# A minibinder against a helical face of a DUF86 protein

The surface covered by this binder is built mainly from helices, with small and greasy side chains in the middle and polar or charged ones around the rim. It belongs to a DUF86 domain-containing protein from Methanobacteriaceae, and the sequence used may be just one domain. All structures and binding outcomes here come from computation, and none is measured in the lab.

Target sequence: MREITSHGKDEFLDNPHLLAAAKYELIVAIEAAISICNHINAKIGGKTPETYSDCFLLLVHNKIIRHDLGDRLADMARFRNLLVHVYSKVDDERVYQIIMQNFSDLEELTKEVGLY

The 69-residue starting binder: MWRVEMRRNGNFREAEADARSAIVVFIKRVAEAIEDPEGEVTVEIYDDRDELIMSFNFDGDEDRMTYYR

Backbone model:
Amino acid sequence: MREITSHGKDEFLDNPHLLAAAKYELIVAIEAAISICNHINAKIGGKTPETYSDCFLLLVHNKIIRHDLGDRLADMARFRNLLVHVYSKVDDERVYQIIMQNFSDLEELTKEVGLY
Amino acid sequence: MWRVEMRRNGNFREAEADARSAIVVFIKRVAEAIEDPEGEVTVEIYDDRDELIMSFNFDGDEDRMTYYR
């Protein structure tokens, strides 16, 4: 992950090893965030989410995270599904954009959960 | 380099990484703790000035995530 973010967009998109590592690391990071989300929702005794993306929207409903953050995390969970099920069809430029956004969203998630 | 430490059942793990990667490591370690909730667990993340930024603590009964900044 560190090496990927330090190499710039063009080097990233032209390197199949960096692309594969980034996709894998992104899947793992999003799955970890989903696990934390499910744990929090179970702990507060709320509604059981029907999808991975619904998990983050429940955190918004219960005022654990901001609405805009919850929407972005829900989109990230949907993108994780795309990566897992249709790996070879994912637009590499979109993967790069989501990696850059993912770091910020994960940082915000941990901060807002830690403040709750 | 930021640092992530995890203590679980007498075992200690440490990772150093840039700030962005360290946050991902922290989240991964917390998810591991949540998915296997046995014993006491501490996961901590420190910035490059060795200051504690966040922690996750499980005491065998309750867990808590705390933001220090």
């Amino acid at each position: 992950m560190r090496e990927i973010t330090s190499h710039g967009k063009d080097e990233f998109l032209d390197n199949p090893h960096l692309l594969a590592a980034a996709k894998y690391e992104l899947i793992v990071a999003i799955e970890a965030a989903i696990s934390i989300c499910n744990h929090i929702n179970a702990k507060i005794g709320g509604k059981t989410p029907e999808t991975y993306s619904d998990c983050f929207l429940l955190l918004v409903h219960n005022k654990i995270i901001r609405h805009d953050l919850g929407d972005r995390l829900a989109d990230m969970a949907r993108f994780r599904n795309l990566l897992v099920h249709v790996y070879s069809k994912v637009d590499d430029e979109r993967v790069y954009q989501i990696i850059m956004q993912n770091f910020s969203d994960l940082e915000e998630l941990t901060k807002e959960v830690g403040l709750y | 380099m930021w640092r992530v430490e995890m203590r679980r059942n007498g075992n200690f793990r440490e990772a150093e990484a840039d700030a962005r990667s360290a946050i991902v490591v922290f989240i991964k370690r917390v998810a591991e703790a949540i998915e296997d909730p046995e014993g006491e667990v501490t996961v901590e993340i420190y910035d490059d000035r060795d200051e504690l930024i966040m922690s996750f603590n499980f005491d065998g009964d309750e867990d808590r995530m705390t933001y220090y900044r």

The binder lays its first helix across the target's Ala32, Ile36, Phe103, Leu106 and Thr110. Beside that helix, its fourth and fifth strands cover the target's His39 and Lys43 and the stretch from Thr110 to Leu115. Each trial mutates the template, meaning the best design so far, and is compared with it. Mutations always refer to the binder.

## Trial 1: I27W+M65Q+T66S

Binding under I27W+M65Q+T66S is predicted to be severely impaired. In the template, helix residue Ile27 sits among the target's Ala32, Ile36, Leu106 and Thr110. On the fifth strand, Met65 lies against target Val113 and Thr66 grazes target Gly114. The variant has no reliable placement, so its new contacts are unknown. Tryptophan may be too bulky, and glutamine may be too polar beside a valine, but simultaneous mutations cannot be judged separately.

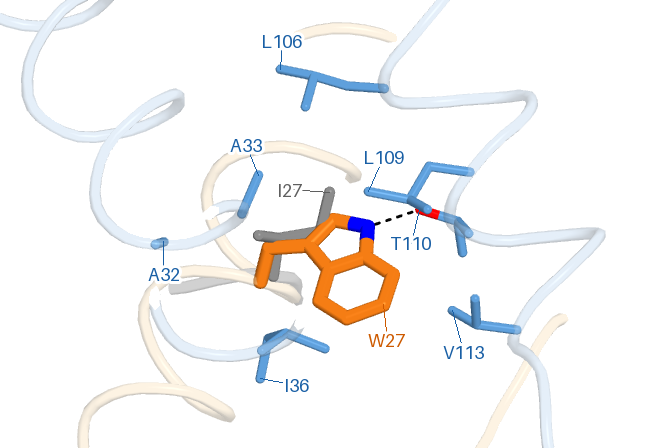
I27W near target Ala32, Ile36, Leu106 and Thr110, with the old side chain gray, the new one orange and target residues blue. Only one of the repeated predictions is pictured each time, with dashes for its possible hydrogen bonds; the discussion ignores those that don't recur across predictions.

## Trial 2: V24L+K28Y

With V24L+K28Y, predicted binding worsens sharply. Both positions are on the binder's helix, where Val24 touches target Phe103, and Lys28 forms a salt bridge with target Glu25 while resting against target Val28. No trustworthy complex emerges. Tyrosine cannot supply lysine's positive charge, and leucine needs more room than valine, so either could be responsible.

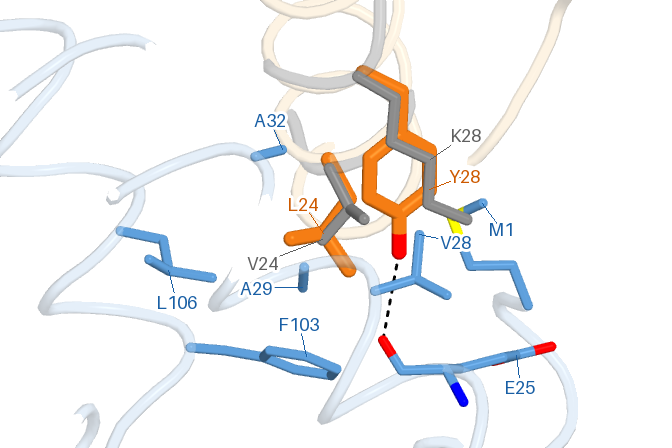
V24L and K28Y with target Glu25, Val28, Ala29 and Phe103.

## Trial 3: I27F+D63Y

Assessed with I27F+D63Y, the binder is predicted to underperform the template by a wide margin. Asp63, on the fifth strand, normally hydrogen-bonds to target His39 and holds target Lys43 through a salt bridge and a backbone hydrogen bond. Tyrosine removes its charge, while phenylalanine puts a rigid ring in Ile27's nonpolar site. Lost polar pairing and crowding are both plausible, though the docking is too uncertain to show either.

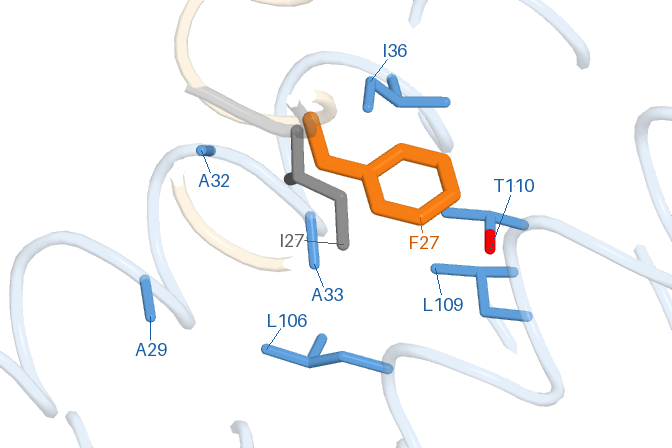
I27F, laid onto the earlier design's pose, near target Ala32, Ile36, Leu106 and Thr110.

## Trial 4: R20I+F26D+Y67Q

Swapped into the template, R20I+F26D+Y67Q greatly impairs modelled binding. Before the change, helix residues Arg20 and Phe26 respectively lean on target Phe103 and brush target Thr110, while strand residue Tyr67 covers target Lys111, Gly114 and Leu115. Afterwards the binder has no convincing position. Glutamine lacks tyrosine's broad ring, isoleucine lacks arginine's reach, and aspartate is a poor helix former, so there are several possible causes.

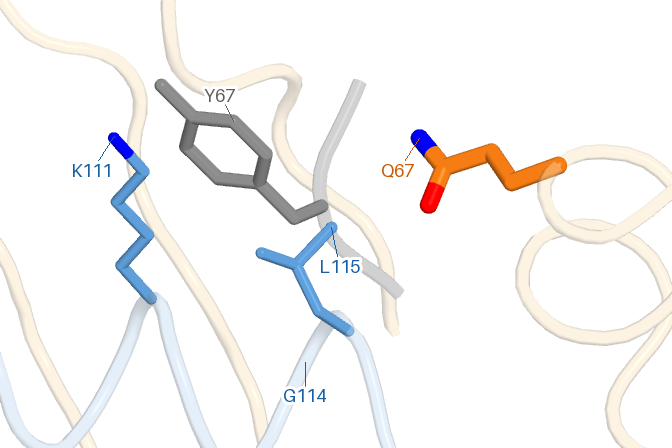
Y67Q, laid onto the earlier design's pose, beside target Lys111, Gly114 and Leu115.

## Trial 5: S21R+A31D+I34V

Under S21R+A31D+I34V, binding is expected to be heavily impaired. Along the template's helix, Ser21 hydrogen-bonds to the backbone of target Arg2, Ala31 meets target Ala32, and Ile34 touches target Ile36 and His39. The variant cannot be placed with confidence. Two facing alanines leave little space for a charged group and the water it needs, which makes Asp31 a reasonable but unproven suspect.

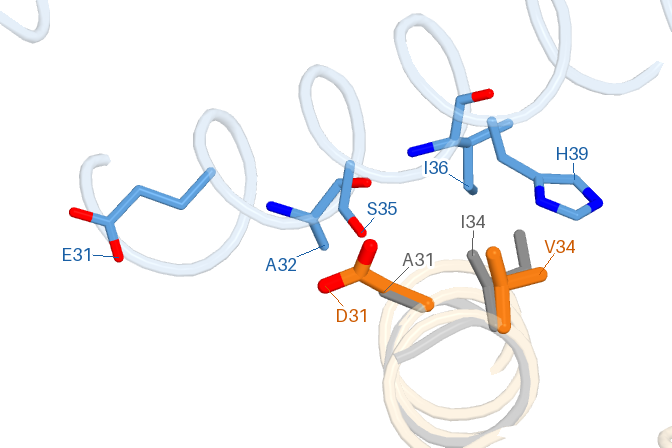
A31D and I34V, laid onto the earlier design's pose, near target Ala32, Ser35, Ile36 and His39.

## Trial 6: D18E+F26K

With D18E+F26K, computed binding worsens drastically. Loop residue Asp18 only skims target Arg2, and Phe26 only skims target Thr110, yet the variant has no dependable bound arrangement. Such faint contacts do not explain the loss. One possibility is that Phe26 supports the binder's own fold.

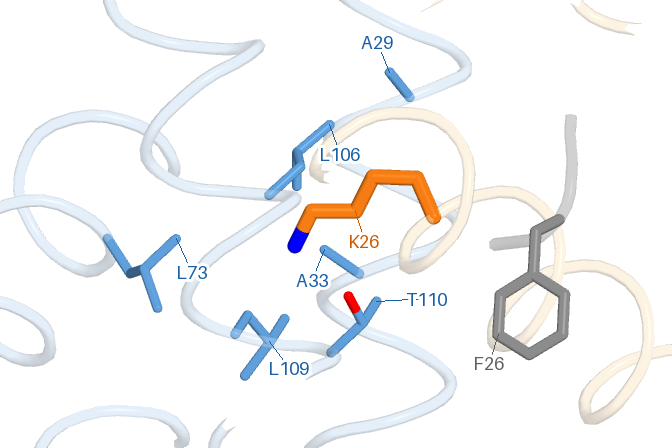
F26K, laid onto the earlier design's pose, with target Leu106, Leu109 and Thr110.

## Trial 7: V24T+M65F

Assessed with V24T+M65F, the binder is predicted to outperform the template. Phe65 keeps methionine's contact with target Val113 and also reaches target Ile36, linking nonpolar patches on separate helices. Thr24, similar in shape to valine but more polar, makes only light contact with target Ala29, Phe103 and Leu106. Elsewhere, Ser21 loses its hydrogen bond to target Arg2, and Met54 lets go of target Lys111.

The ring's wider coverage is an appealing explanation, although neither mutation is tested alone. Both enter the template.

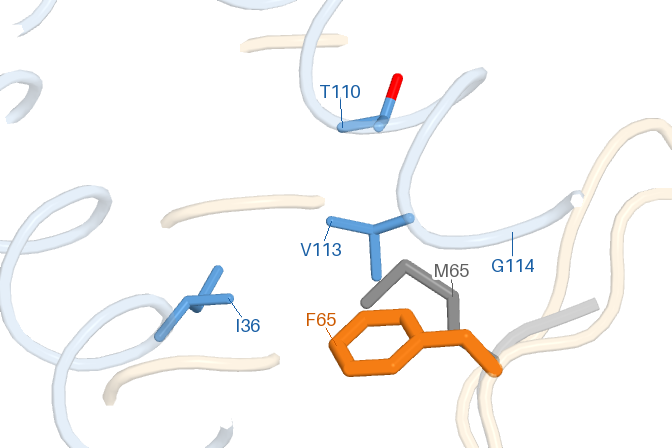
M65F with target Ile36, Thr110, Val113 and Gly114.

## Trial 8: R20H+F65P

Introduced into the template, R20H+F65P strongly impairs predicted binding. Histidine shortens the side chain lying against target Phe103. Proline removes the ring spanning target Ile36 and Val113, and its missing backbone NH often disrupts a strand. The resulting complex is too uncertain to tell whether contacts or local structure suffer more.

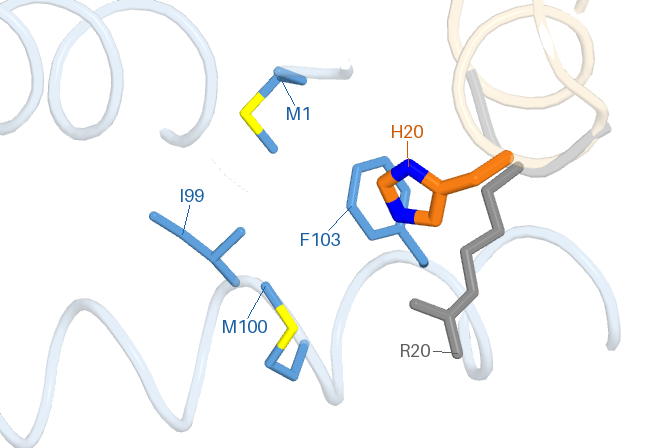
R20H, laid onto the earlier design's pose, near target Ile99, Met100 and Phe103.

## Trial 9: I27D+I34V+D63F

Binding under I27D+I34V+D63F is modelled as badly impaired. Aspartate brings a charge to Ile27's site by target Ile36 and Leu106, while phenylalanine removes the charge that Asp63 offers target Lys43. Valine trims the side chain facing target Ile36 and His39. No credible docking remains, plausibly because the chemistry at positions 27 and 63 now mismatches their surroundings.

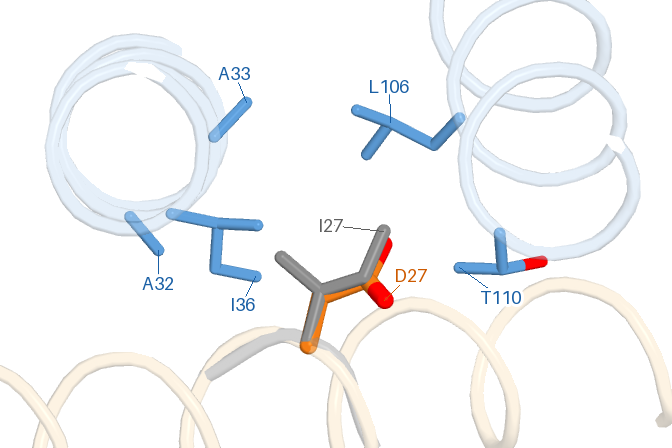
I27D, laid onto the earlier design's pose, among target Ala32, Ala33, Ile36, Leu106 and Thr110.

## Trial 10: M54F

With M54F, predicted binding improves. On the fourth strand, Met54 touches only target Thr110, whereas Phe54 lies against both Thr110 and Lys111. The binder's Phe65 also gains contact with target Ile40. A lysine's long hydrocarbon stem is a good surface for a flat ring, which probably helps here. This lone mutation can take the credit, and it is carried forward.

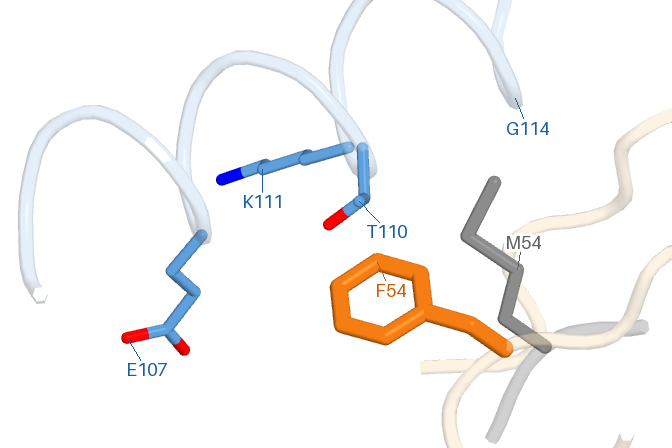
M54F beside target Glu107, Thr110, Lys111 and Gly114.

## Trial 11: I23F+V30T+E51R

Assessed with I23F+V30T+E51R, the binder is expected to outperform the template. On the helix, Ile23 touches target Leu106 and Glu107, while Phe23 spreads over Glu107, Thr110 and Lys111. Thr30 retains valine's contact with target Ile36. Loop position 51 has no lasting target contact as either glutamate or arginine.

Other contacts rearrange. Binder Asp18 gains a hydrogen bond to target Thr5, Arg20 reaches target Met100, and Ser21 meets target Phe103. Meanwhile Phe54 releases target Lys111, and Phe65 releases target Ile36 and Ile40. The new ring may contribute, but the gain belongs to the whole set, which joins the template.

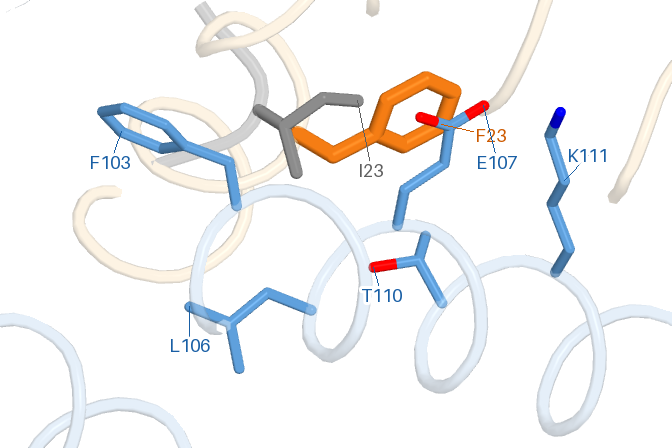
I23F near target Leu106, Glu107, Thr110 and Lys111.

## Trial 12: R49N

Swapped into the template, R49N leaves predicted binding essentially unaltered. Neither arginine nor asparagine at this loop position engages the target steadily, so the lost charge has no evident partner to miss. The template keeps Arg49.

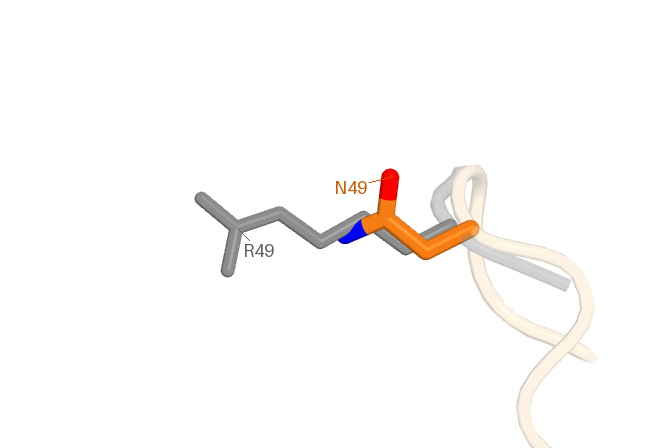
R49N, with no target residue close enough to be drawn.

## Trial 13: D18S+I34V

Under D18S+I34V, modelled binding is impaired. Asp18 touches and hydrogen-bonds to target Thr5, whereas the shorter Ser18 merely brushes target Glu3. Val34 keeps contact with target His39 but falls short of Ile36, and the binder's Thr24 loses contact with target Phe103. The lost hydrogen bond may matter, though the pair does not isolate it. The template stays as it is.

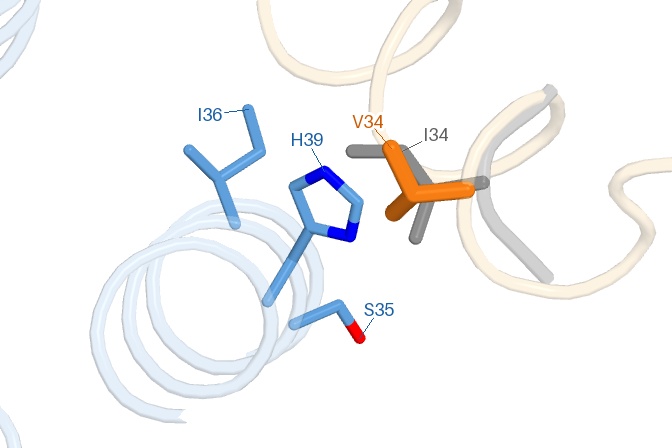
I34V beside target Ser35, Ile36 and His39.

## Trial 14: A19R+I27L+T66G

With A19R+I27L+T66G, predicted binding improves greatly. Helix residue Ala19 has no steady partner, but Arg19 forms a salt bridge with target Glu107. Ile27, by now against target Ala32, Ala33, Ile36 and Leu106, gives way to a leucine resting on target Ala29. On the fifth strand, Thr66 has no persistent contact, and Gly66 just grazes target Gly114.

The neighbors of Arg19 change partners too. Arg20 leaves target Met100 to touch Phe12 and form a salt bridge with Glu25, and Ser21 leaves target Phe103 to hydrogen-bond with Glu25. Asp18 loses its bond to target Thr5. Since Leu27 touches less than its predecessor, the benefit may lie in how the helix now meets the target's glutamates. No mutation earns separate credit, and all three are carried forward.

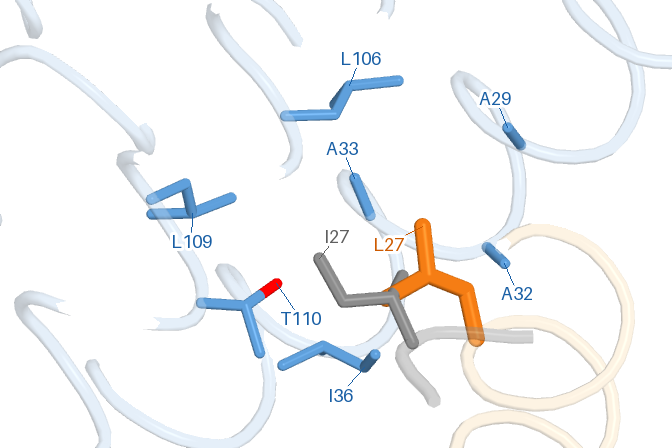
I27L among target Ala29, Ala32, Ala33, Ile36 and Leu106.

## Trial 15: R20A+I34V+F54E

Assessed with R20A+I34V+F54E, the binder is predicted to fall far below the template. Alanine cannot reproduce Arg20's salt bridge with target Glu25 or its reach to Phe12 and Phe103. Glutamate replaces the ring lying over target Thr110 and Lys111, and valine shortens the side chain by target Ile36 and His39. The binder finds no reliable position, perhaps because separate anchors weaken at once.

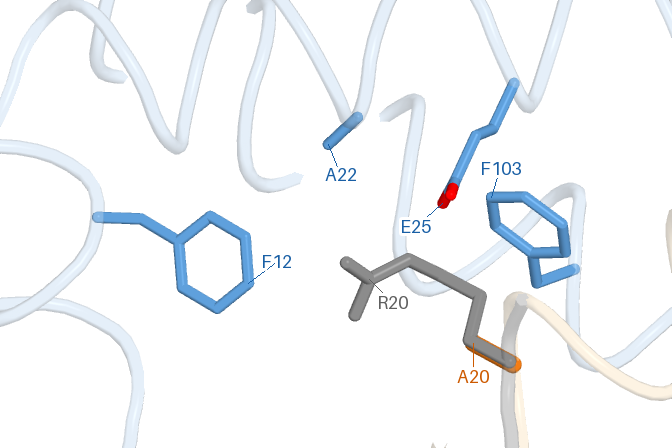
R20A, laid onto the earlier design's pose, near target Phe12, Ala22, Glu25 and Phe103.

## Trial 16: I34V+D61K

Placed in the template, I34V+D61K leaves computed binding about the same. Val34 again keeps target His39 and loses Ile36, while loop position 61 has no steady contact with either charge. Unless the mutations offset each other, this template tolerates valine, which suggests that the companion mutations mattered more in earlier I34V trials. Neither change is kept.

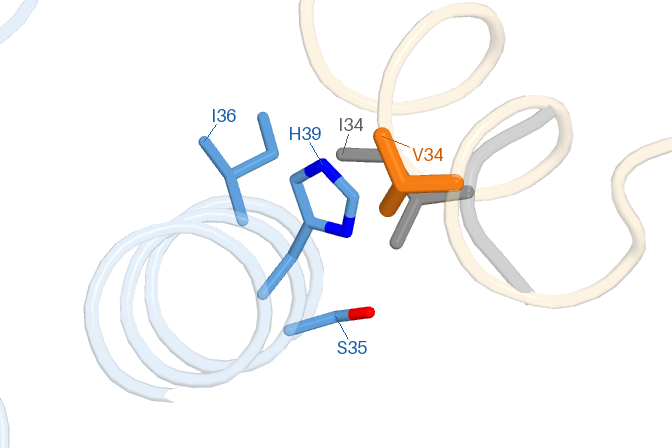
I34V with target Ser35, Ile36 and His39.

## Trial 17: F26T+L27M+F65I

Binding under F26T+L27M+F65I is predicted to be greatly impaired. Met27 trades leucine's contact with target Ala29 for Ala33, Ile36, Leu106, Leu109 and Thr110. Thr26 loses phenylalanine's faint touch on target Thr110. Ile65 meets target Val113 and Gly114 but misses Ile36 and Ile40, which Phe65 reaches again in this template.

The binder shifts on the target: Arg20 loses Phe12, and both Arg20 and Ser21 lose their bonds to Glu25. Broader contact at one position can thus accompany a poorer interface, perhaps because other residues are displaced from their partners. The template is unchanged.

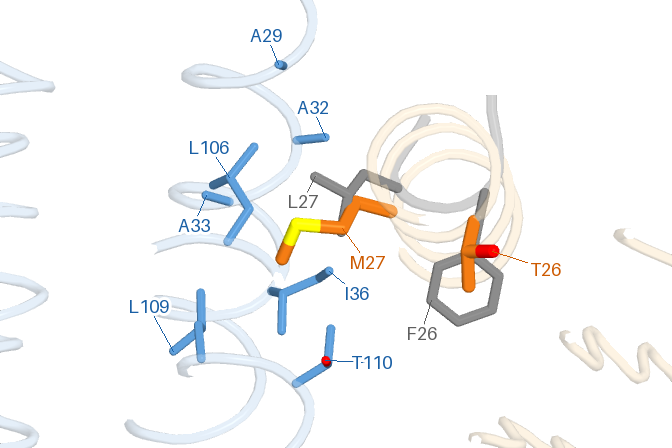
F26T and L27M near target Ala29, Ala33, Ile36, Leu106, Leu109 and Thr110.

## Trial 18: R19F+F26L+L27V

With R19F+F26L+L27V, expected binding worsens steeply. Phe19 cannot form arginine's salt bridge with target Glu107. Leucine replaces the ring that skims target Thr110, and valine, shorter and less suited to a helix, replaces the leucine on target Ala29. With no dependable complex to inspect, the lost charge pair is only one candidate explanation.

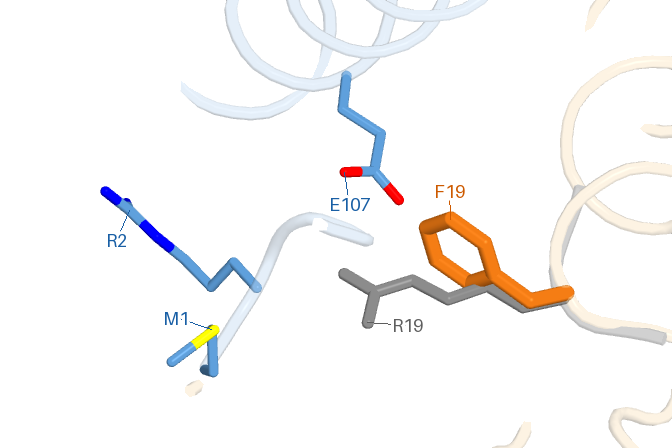
R19F, laid onto the earlier design's pose, with target Met1, Arg2 and Glu107.

## The final design

The best design overall comes from trial 14 and carries A19R+I23F+V24T+I27L+V30T+E51R+M54F+M65F+T66G. It has a confidently modelled interface and is predicted to bind far better than the starting binder.

Final sequence: MWRVEMRRNGNFREAEADRRSAFTVFLKRTAEAIEDPEGEVTVEIYDDRDRLIFSFNFDGDEDRFGYYR

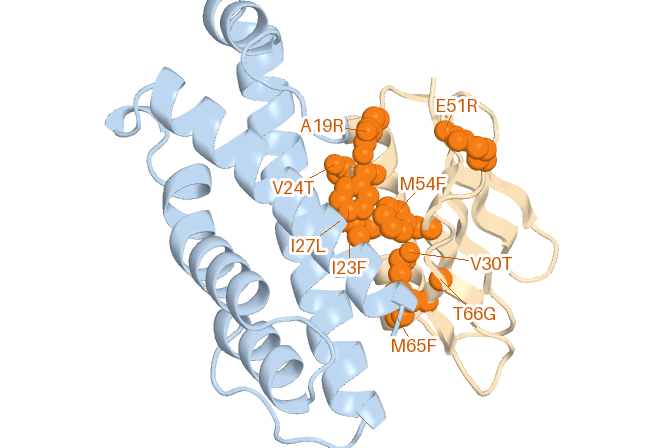
The whole final complex, with the target pale blue, the binder pale orange and side chains that differ from the start as orange spheres.

## What this target wants from a binder

The predictions favor compact side chains along the middle of the binder's helix. Thr24 meets target Glu25, Val28 and Ala29, Leu27 meets Ala29, Ala31 meets Ala32, and Thr30 and Ile34 meet Ile36. Valine also appears acceptable at position 34.

Around this center, they favor aromatic rings: Phe23 over target Leu106, Glu107 and Thr110, Phe54 over Thr110 and Lys111, Phe65 across Ile36, Ile40 and Val113, and Tyr67 over Lys111, Gly114 and Leu115. Only the benefit of Phe54 is shown in isolation.

At the rim, they favor complementary charges and hydrogen bonds. Binder Arg19 pairs with target Glu107, Arg20 and Ser21 with Glu25, Glu35 with Ser35, and Asp63 with His39 and Lys43.

The predictions disfavor variants that put a ring or charge at position 27, aspartate at 31 or proline at 65, or that replace Arg19, Arg20, Lys28 or Asp63. Every variant lacking Phe26 also fares badly, despite its slight target contact. These warnings all come from combined mutations, so each remains an inference.